Mutating a minibinder against microsporidian Mediator subunit 7

The target is Mediator of RNA polymerase II transcription subunit 7 from Microsporidia.

Target sequence: MKDESDNWPVPDFSNLEKPEIPDKFHLFGIDFTVKDGLPHTEEEFEDLDIPKLKKMVNESISEFKNLLRTRDQRNFEKITKLHEEMNDMINRAKLFEAKMLVQKMKNKKNESIKNLNAKIDELYNKFSKKQTYNEK

Starting binder sequence: SEDEIERLEKAFEKIADKITSLLDELDDEEDEDDEDDEDSRREILNQLSITINMMRFMTAPFFFGDDGSDSEEFVQVFVEMLEAMDN

The two are predicted to dock like this:
Amino acid sequence: MKDESDNWPVPDFSNLEKPEIPDKFHLFGIDFTVKDGLPHTEEEFEDLDIPKLKKMVNESISEFKNLLRTRDQRNFEKITKLHEEMNDMINRAKLFEAKMLVQKMKNKKNESIKNLNAKIDELYNKFSKKQTYNEK
Amino acid sequence: SEDEIERLEKAFEKIADKITSLLDELDDEEDEDDEDDEDSRREILNQLSITINMMRFMTAPFFFGDDGSDSEEFVQVFVEMLEAMDN
Repeated sequence: MKDESDNWPVPDFSNLEKPEIPDKFHLFGIDFTVKDGLPHTEEEFEDLDIPKLKKMVNESISEFKNLLRTRDQRNFEKITKLHEEMNDMINRAKLFEAKMLVQKMKNKKNESIKNLNAKIDELYNKFSKKQTYNEK
Repeated sequence: SEDEIERLEKAFEKIADKITSLLDELDDEEDEDDEDDEDSRREILNQLSITINMMRFMTAPFFFGDDGSDSEEFVQVFVEMLEAMDN
């Protein structure tokens, strides 16, 4: 069936820039929401709080020394939660760096489009002026 | 034994010192708003993640009980990894 093109989609190049980007998607255990054509998550991306992390390192030393002597389950749970939070802080900082990289790439793309449009406008102005001379 | 506890404390402190050194490096890189610094910052964050996980693994044997000699073997591996990271 040549209406079997129902089964054989014909690419429409005029619509390639219109494929719907899903509003939300899930990657790497994180839910992303698309905003301005870029992925975004509802989770806070935070740059690393270095003074806080340094304080947590010092607390970790103290807690480890206590663990070695007491072998107390409560002490083990405390140090485990401390290290888990430190790891989460690093992971959020990695995501913050990725977000900044994506924003930088978006800014470069927008600037390139702006420069191209300006060049097109310059060419049209040049052509319009030449047309005016020839008609007079 | 007290000698084993002291060696474990020293190894843990070496891992903690590495984290502090990496944080100092990261703090210095934040003052440079340059695209060439993005790869350096990402590498420092990756090393921080690895080093923090070394701390987490050092505590695991004490949750599972009596393997003090096994704990020293784990610690020696992590010390060797830290030395490799400095090279």

All structures and binding effects described here were computed rather than measured.

The variant D24L/R41Q/L45F/R56H underperformed the starting design in silico. L24 gave up a salt bridge to target K54, and Q41 gave up those to target D47 and E97. F45 extended its contacts to target E97 and H56 hydrogen-bonded to target H83, but these gains apparently did not repay the lost charge pairs. The starting design remained the reference.

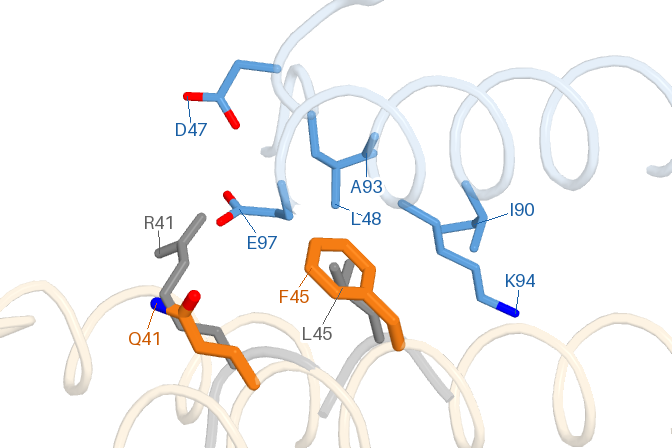
L45F and R41Q near target D47, K94 and E97, with old side chains in gray, new ones in orange and target residues in blue. The close-ups each come from a single predicted structure, whose polar contacts are dashed; only those that persist from model to model count as bonds in the text.

F12Y/L45G/F63M outperformed the reference in silico. Y12 kept the ring's contacts with target S60, I61, F64 and H83 and added hydrogen bonds to S60 and H83. Tyrosine plausibly suits this site because it offers a hydroxyl where hydrophobic and polar groups meet. G45 retained little contact, M63 still lay against target F76, and binder S49 gained a hydrogen bond to target K94. No mutation was tested alone, and all three were carried into the new reference.

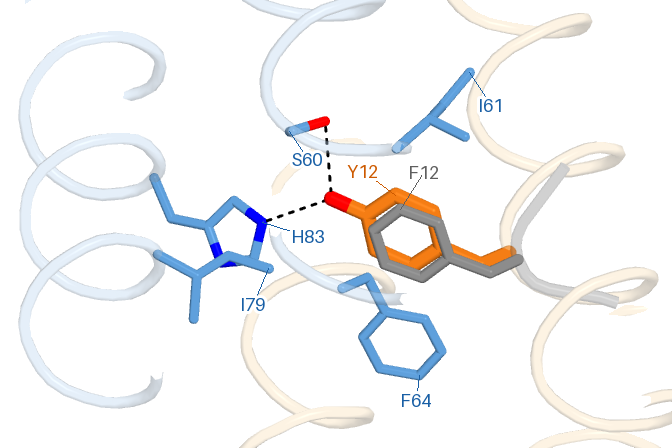
F12Y among target S60, I61, F64 and H83.

L8A/E32D/R41K/N46S underperformed in silico. The small A8 no longer reached target L68, K41 lost the salt bridge to target E97, and S46 lost the hydrogen bond to target K94. The binder also shifted, breaking its salt bridges to target K104 and K108. Even chemically similar replacements may lack the reach or geometry that a polar contact needs.

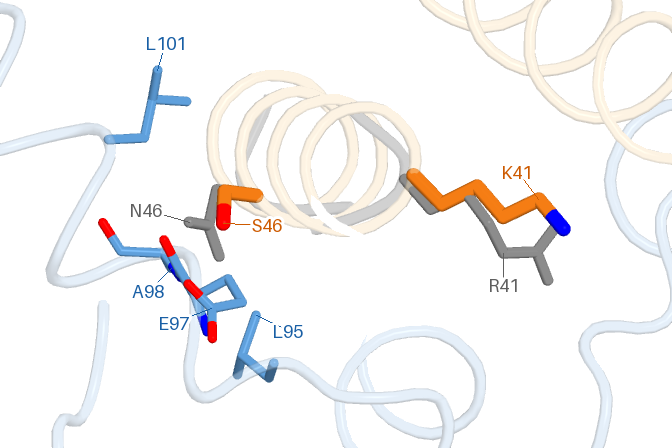
N46S and R41K near target E97 and L101, with the old binder laid onto the new pose.

E13Y/I19V/D67N performed about as well as the reference and was not kept. Y13 traded a salt bridge with target K65 for contact with target I61. V19 still touched target V57, and N67 preserved the hydrogen bond to target R71, which ran through the backbone and so needed no charge.

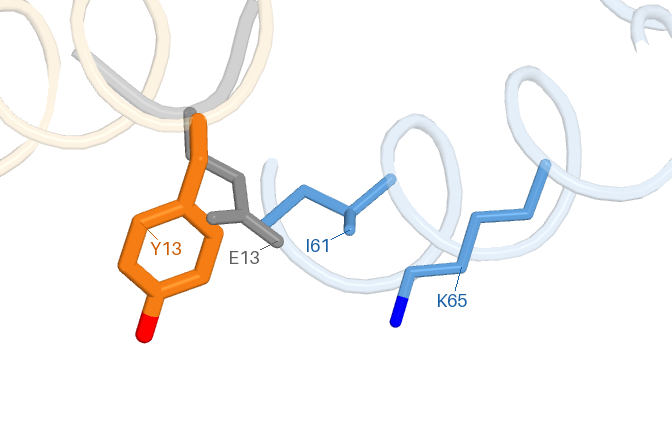
E13Y beside target I61 and K65.

A16L/L26M/N46Y/M55T underperformed by a wide margin in silico. No reliable complex was predicted, leaving only the old contacts as clues. A16 had sat against target I61, where leucine may be too bulky. The other mutations altered residues touching target I50, K94 and H83, so the cause could not be isolated.

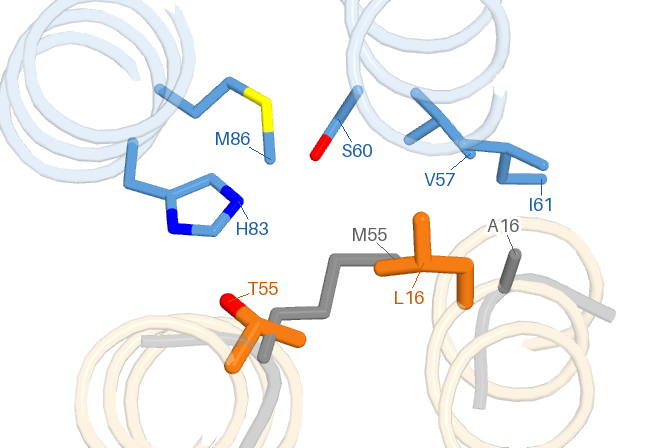
The sites of A16L and M55T, with target V57, I61, H83 and M86.

With N53H/R56Q/F62Y, the computed outcome was essentially unchanged, and the reference stayed. H53 only grazed target N87, while Q56 maintained contact with target H83. Y62 met target L67, L68 and R71 as phenylalanine had, but its hydroxyl found no hydrogen-bond partner on the target.

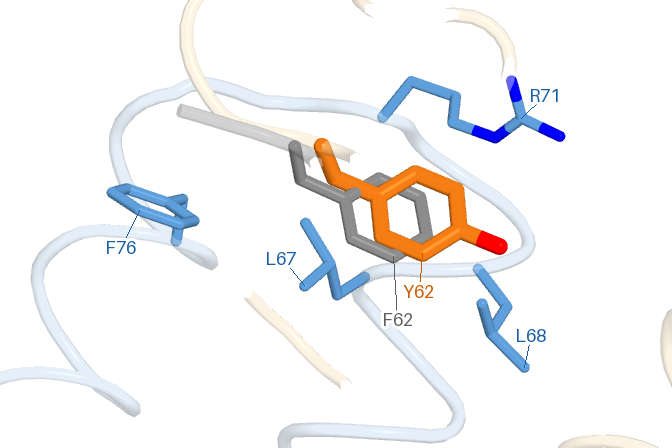
F62Y against target L67, L68 and R71.

I5V/L26F/E38I also came out level in silico and was set aside. V5 still covered target L68, and F26 moved from target I50 to target L48 and E97. I38 lost the salt bridge to target K104 but nestled against that lysine and target L101. Hydrophobic contact, together with a restored bridge from binder R41 to target D47, may have compensated.

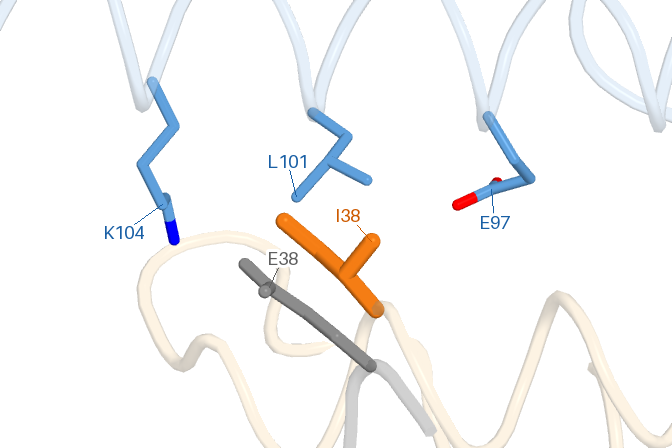
E38I near target L101 and K104.

The variant E2N/Y12D/R41E/F62V underperformed in silico. D12 lost the tyrosine's hydrogen bonds and touched only target F64, placing a charge beside a hydrophobic ring. E41 could no longer pair with the acidic target E97, and the smaller V62 lost target R71. The binder moved and shed its polar links to target K94, K104 and K108.

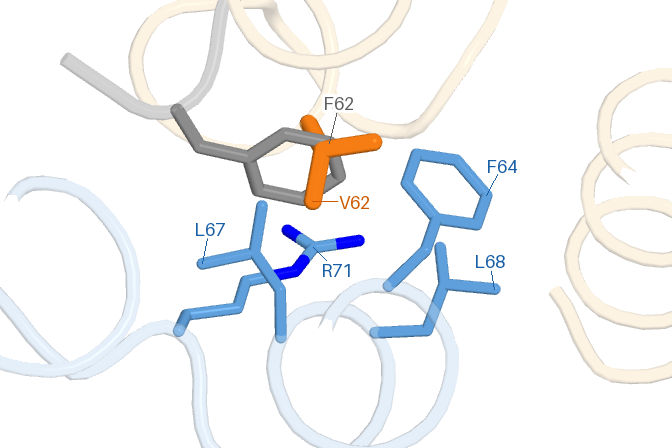
F62V near target F64, L67, L68 and R71, with the old binder laid onto the new pose.

L23I/D34G/I52V/R56Q likewise underperformed in silico, although the contacts hardly explained why. I23 still met target I50, L53 and K54, V52 met target M86, N87 and I90, and Q56 met target H83. G34 lay in a loop with no lasting target contact. Binder D27 slipped off target I50, and the reshaped side chains at 23 and 52 may have fitted less snugly.

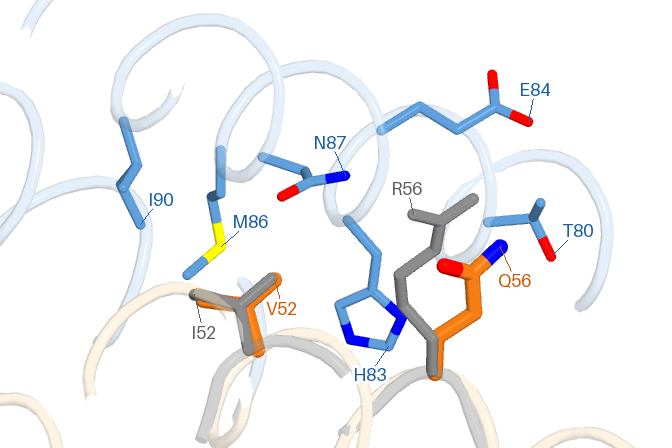
I52V and R56Q near target H83, M86, N87 and I90.

I5L/E9A/D33F/L48I matched the reference in silico without replacing it. L5 and I48 kept their respective contacts with target L68 and I90, and F33 stayed clear of the target. A9 lost contact with target L68 and a salt bridge to target R69, suggesting that this bridge was dispensable.

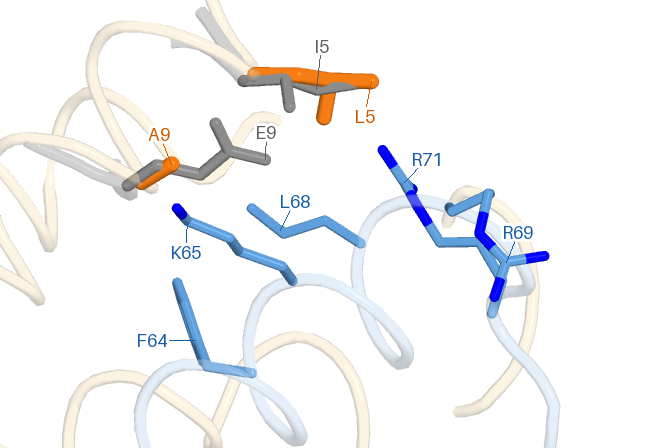
E9A and I5L beside target K65, L68 and R69.

Y12V/A16V/I19F/L23S underperformed severely in silico, and the binder could not be placed with confidence. All four sites lay along its first helix, which had faced the target helix running from I50 to F64. Removing the ring at 12, enlarging 16 and 19, and making 23 small and polar probably spoiled the fit between the helices.

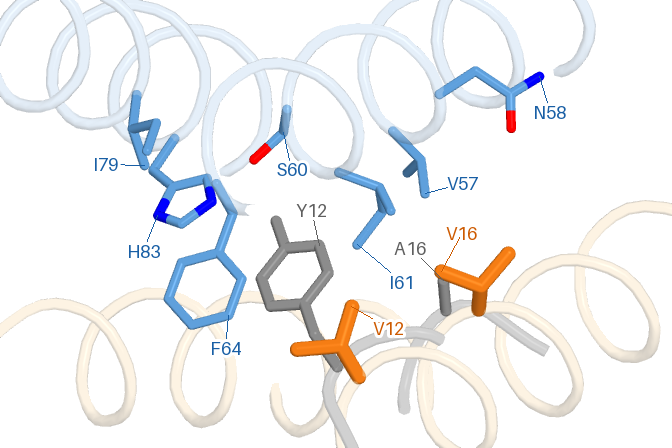
The sites of Y12V and A16V, with target V57, S60, I61, F64 and H83.

For E9M/D33N/E38M/R41L, the result was underperformance in silico. M9 added contact with target F64, and M38 and L41 both rested against target E97. However, the salt bridges from these positions to target R69, K104 and E97 disappeared, as did the one from binder E13 to target K65. Nonpolar contact seemed a poor substitute when so much charge pairing went at once.

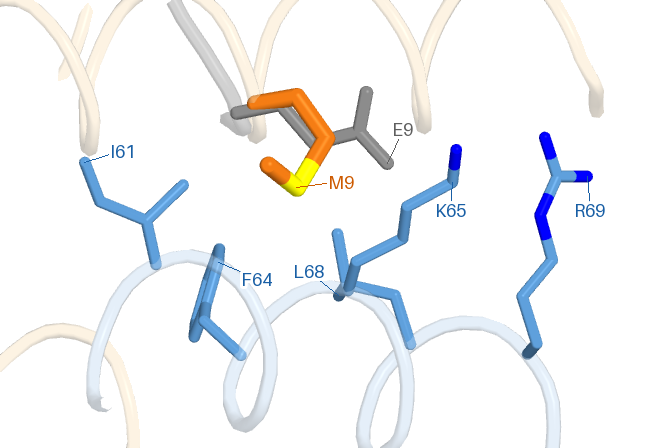
E9M beside target F64, K65, L68 and R69.

Y12V/E38Y/L48M/D67S strongly underperformed in silico. V12 touched only target F64, having neither the span nor the hydroxyl to engage target S60 and H83. Y38 exchanged its salt bridge for contacts with target E97, A98 and L101, M48 merely brushed target I90, and S67 lost hold of target R71. The underfilled site at 12 was a likely contributor.

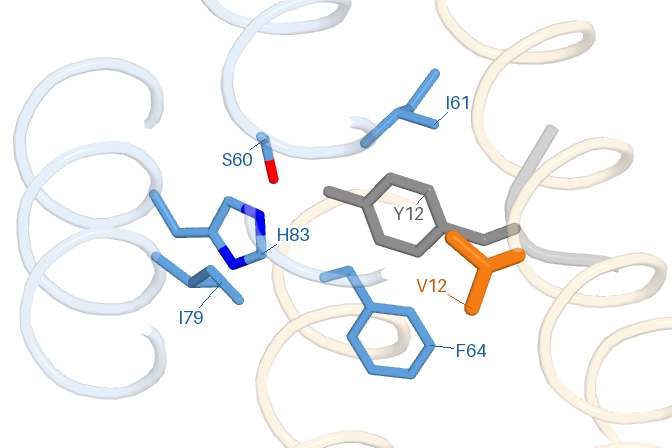
Y12V among target S60, I61, F64 and H83.

D27S/E30Q/D66R/G68P outperformed the reference in silico. Q30 hydrogen-bonded to target D47, a residue that the original glutamate would tend to repel. P68, at the start of the binder's third helix, fitted against target L67, L68 and R71, providing a rigid nonpolar ring where glycine had no side chain. Next to it, binder D67 switched from a backbone hydrogen bond to a salt bridge with target R71. S27 and R66 made little or no contact. The credit could not be divided, and all four mutations joined the reference.

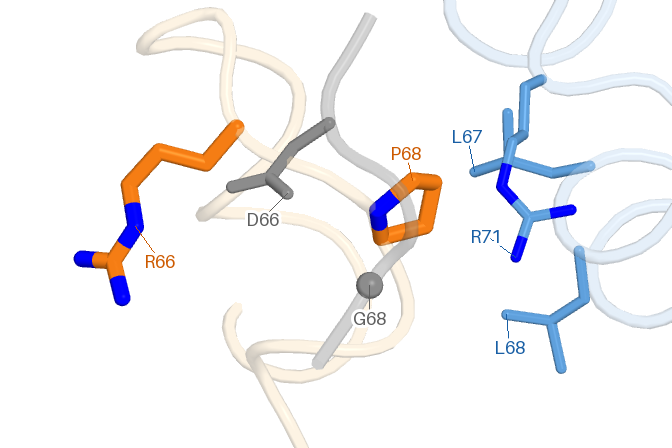
G68P and D66R near target L67, L68 and R71.

R41K/T59M/D67E made no clear difference in silico and was not adopted. K41 lost the salt bridge to target E97 and E67 lost the one to target R71. M59 kept the threonine's contacts with target F64, L67, F76 and I79 and reached target H83 as well. The binder repositioned, with its D39 replacing E38 as the partner of target K104, so gains and losses may have balanced.

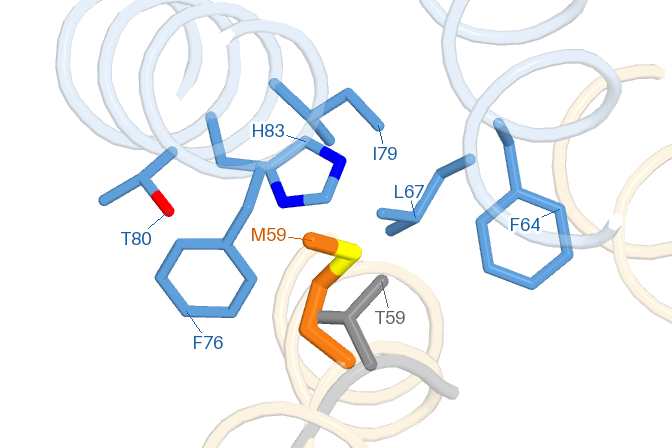
T59M among target F64, L67, F76, I79 and H83, with the old binder laid onto the new pose.

L8V/E43L/A84I was on a par with the reference in silico and was not retained. V8 still reached both target F64 and L68, which alanine at this position had not. Positions 43 and 84 had no persistent target contact before or after mutation.

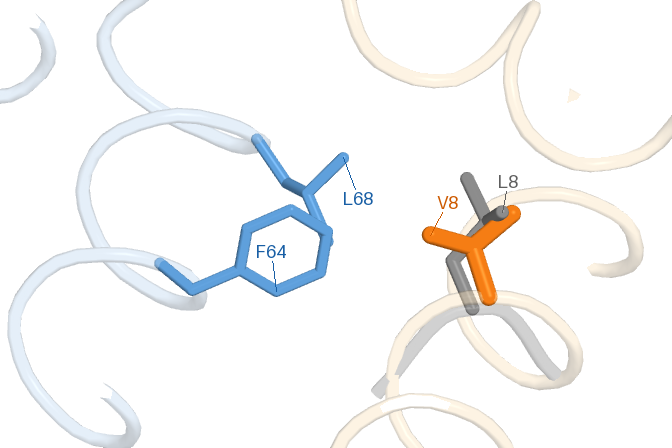
L8V against target F64 and L68.

E9Q/Y12F/E35K/E38K underperformed heavily in silico. Q9 stayed against target K65, and F12 occupied the aromatic site but lost the hydrogen bonds to target S60 and H83. K35 made no stable contact, while K38 put a positive charge beside target K104 in place of a salt bridge. Since phenylalanine had supported a confident fit in the starting design, repulsion probably added to the cost of the missing hydroxyl.

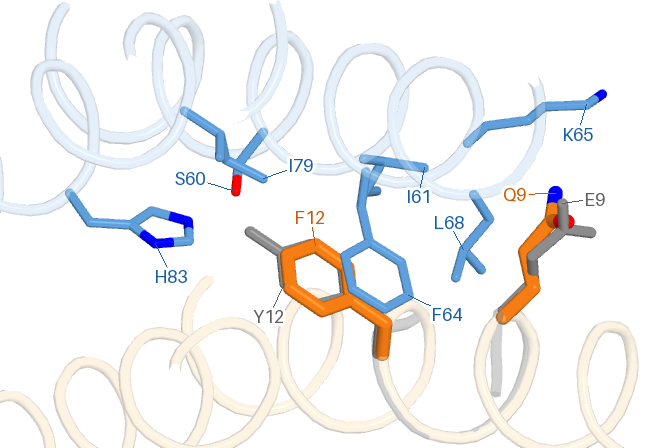
Y12F and E9Q near target S60, F64, K65 and H83.

The best design overall was the last reference, F12Y/D27S/E30Q/L45G/F63M/D66R/G68P. It outperformed the starting design in silico and had a confidently predicted interface.

Final binder sequence: SEDEIERLEKAYEKIADKITSLLDELSDEQDEDDEDDEDSRREIGNQLSITINMMRFMTAPFMFGRDPSDSEEFVQVFVEMLEAMDN

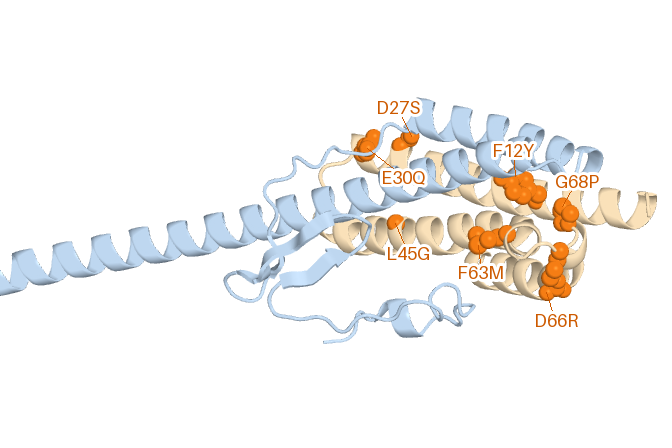
The whole final complex, with the target in pale blue, the binder in pale orange and the side chains that differ from the start as orange spheres.

Taken together, the predictions favored a hydrophobic face with well-placed polar partners. On the binder's first helix, they favored tyrosine at 12 for target S60, I61, F64 and H83, a small residue at 16 against target I61, and aliphatic side chains at 5, 8, 19 and 23 along target L68, F64, V57 and L53. On the second helix, binder L48, I52, M55, M58, T59, F62 and M63 covered the surface formed by target I90, M86, H83, F64, L67 and F76, with P68 extending the cover beside target L68.

Around this face, the favored design placed acids at 24, 38 and 67 for target K54, K104 and R71, arginine at 41 for target E97, neutral glutamine at 30 for target D47, and N46 and S49 for target K94. Individual salt bridges were sometimes expendable. The predictions argued against replacing Y12, enlarging A16, exchanging several salt bridges for nonpolar contacts, and placing like charges opposite target E97 or K104, although each of these lessons came from mutations tested in combination.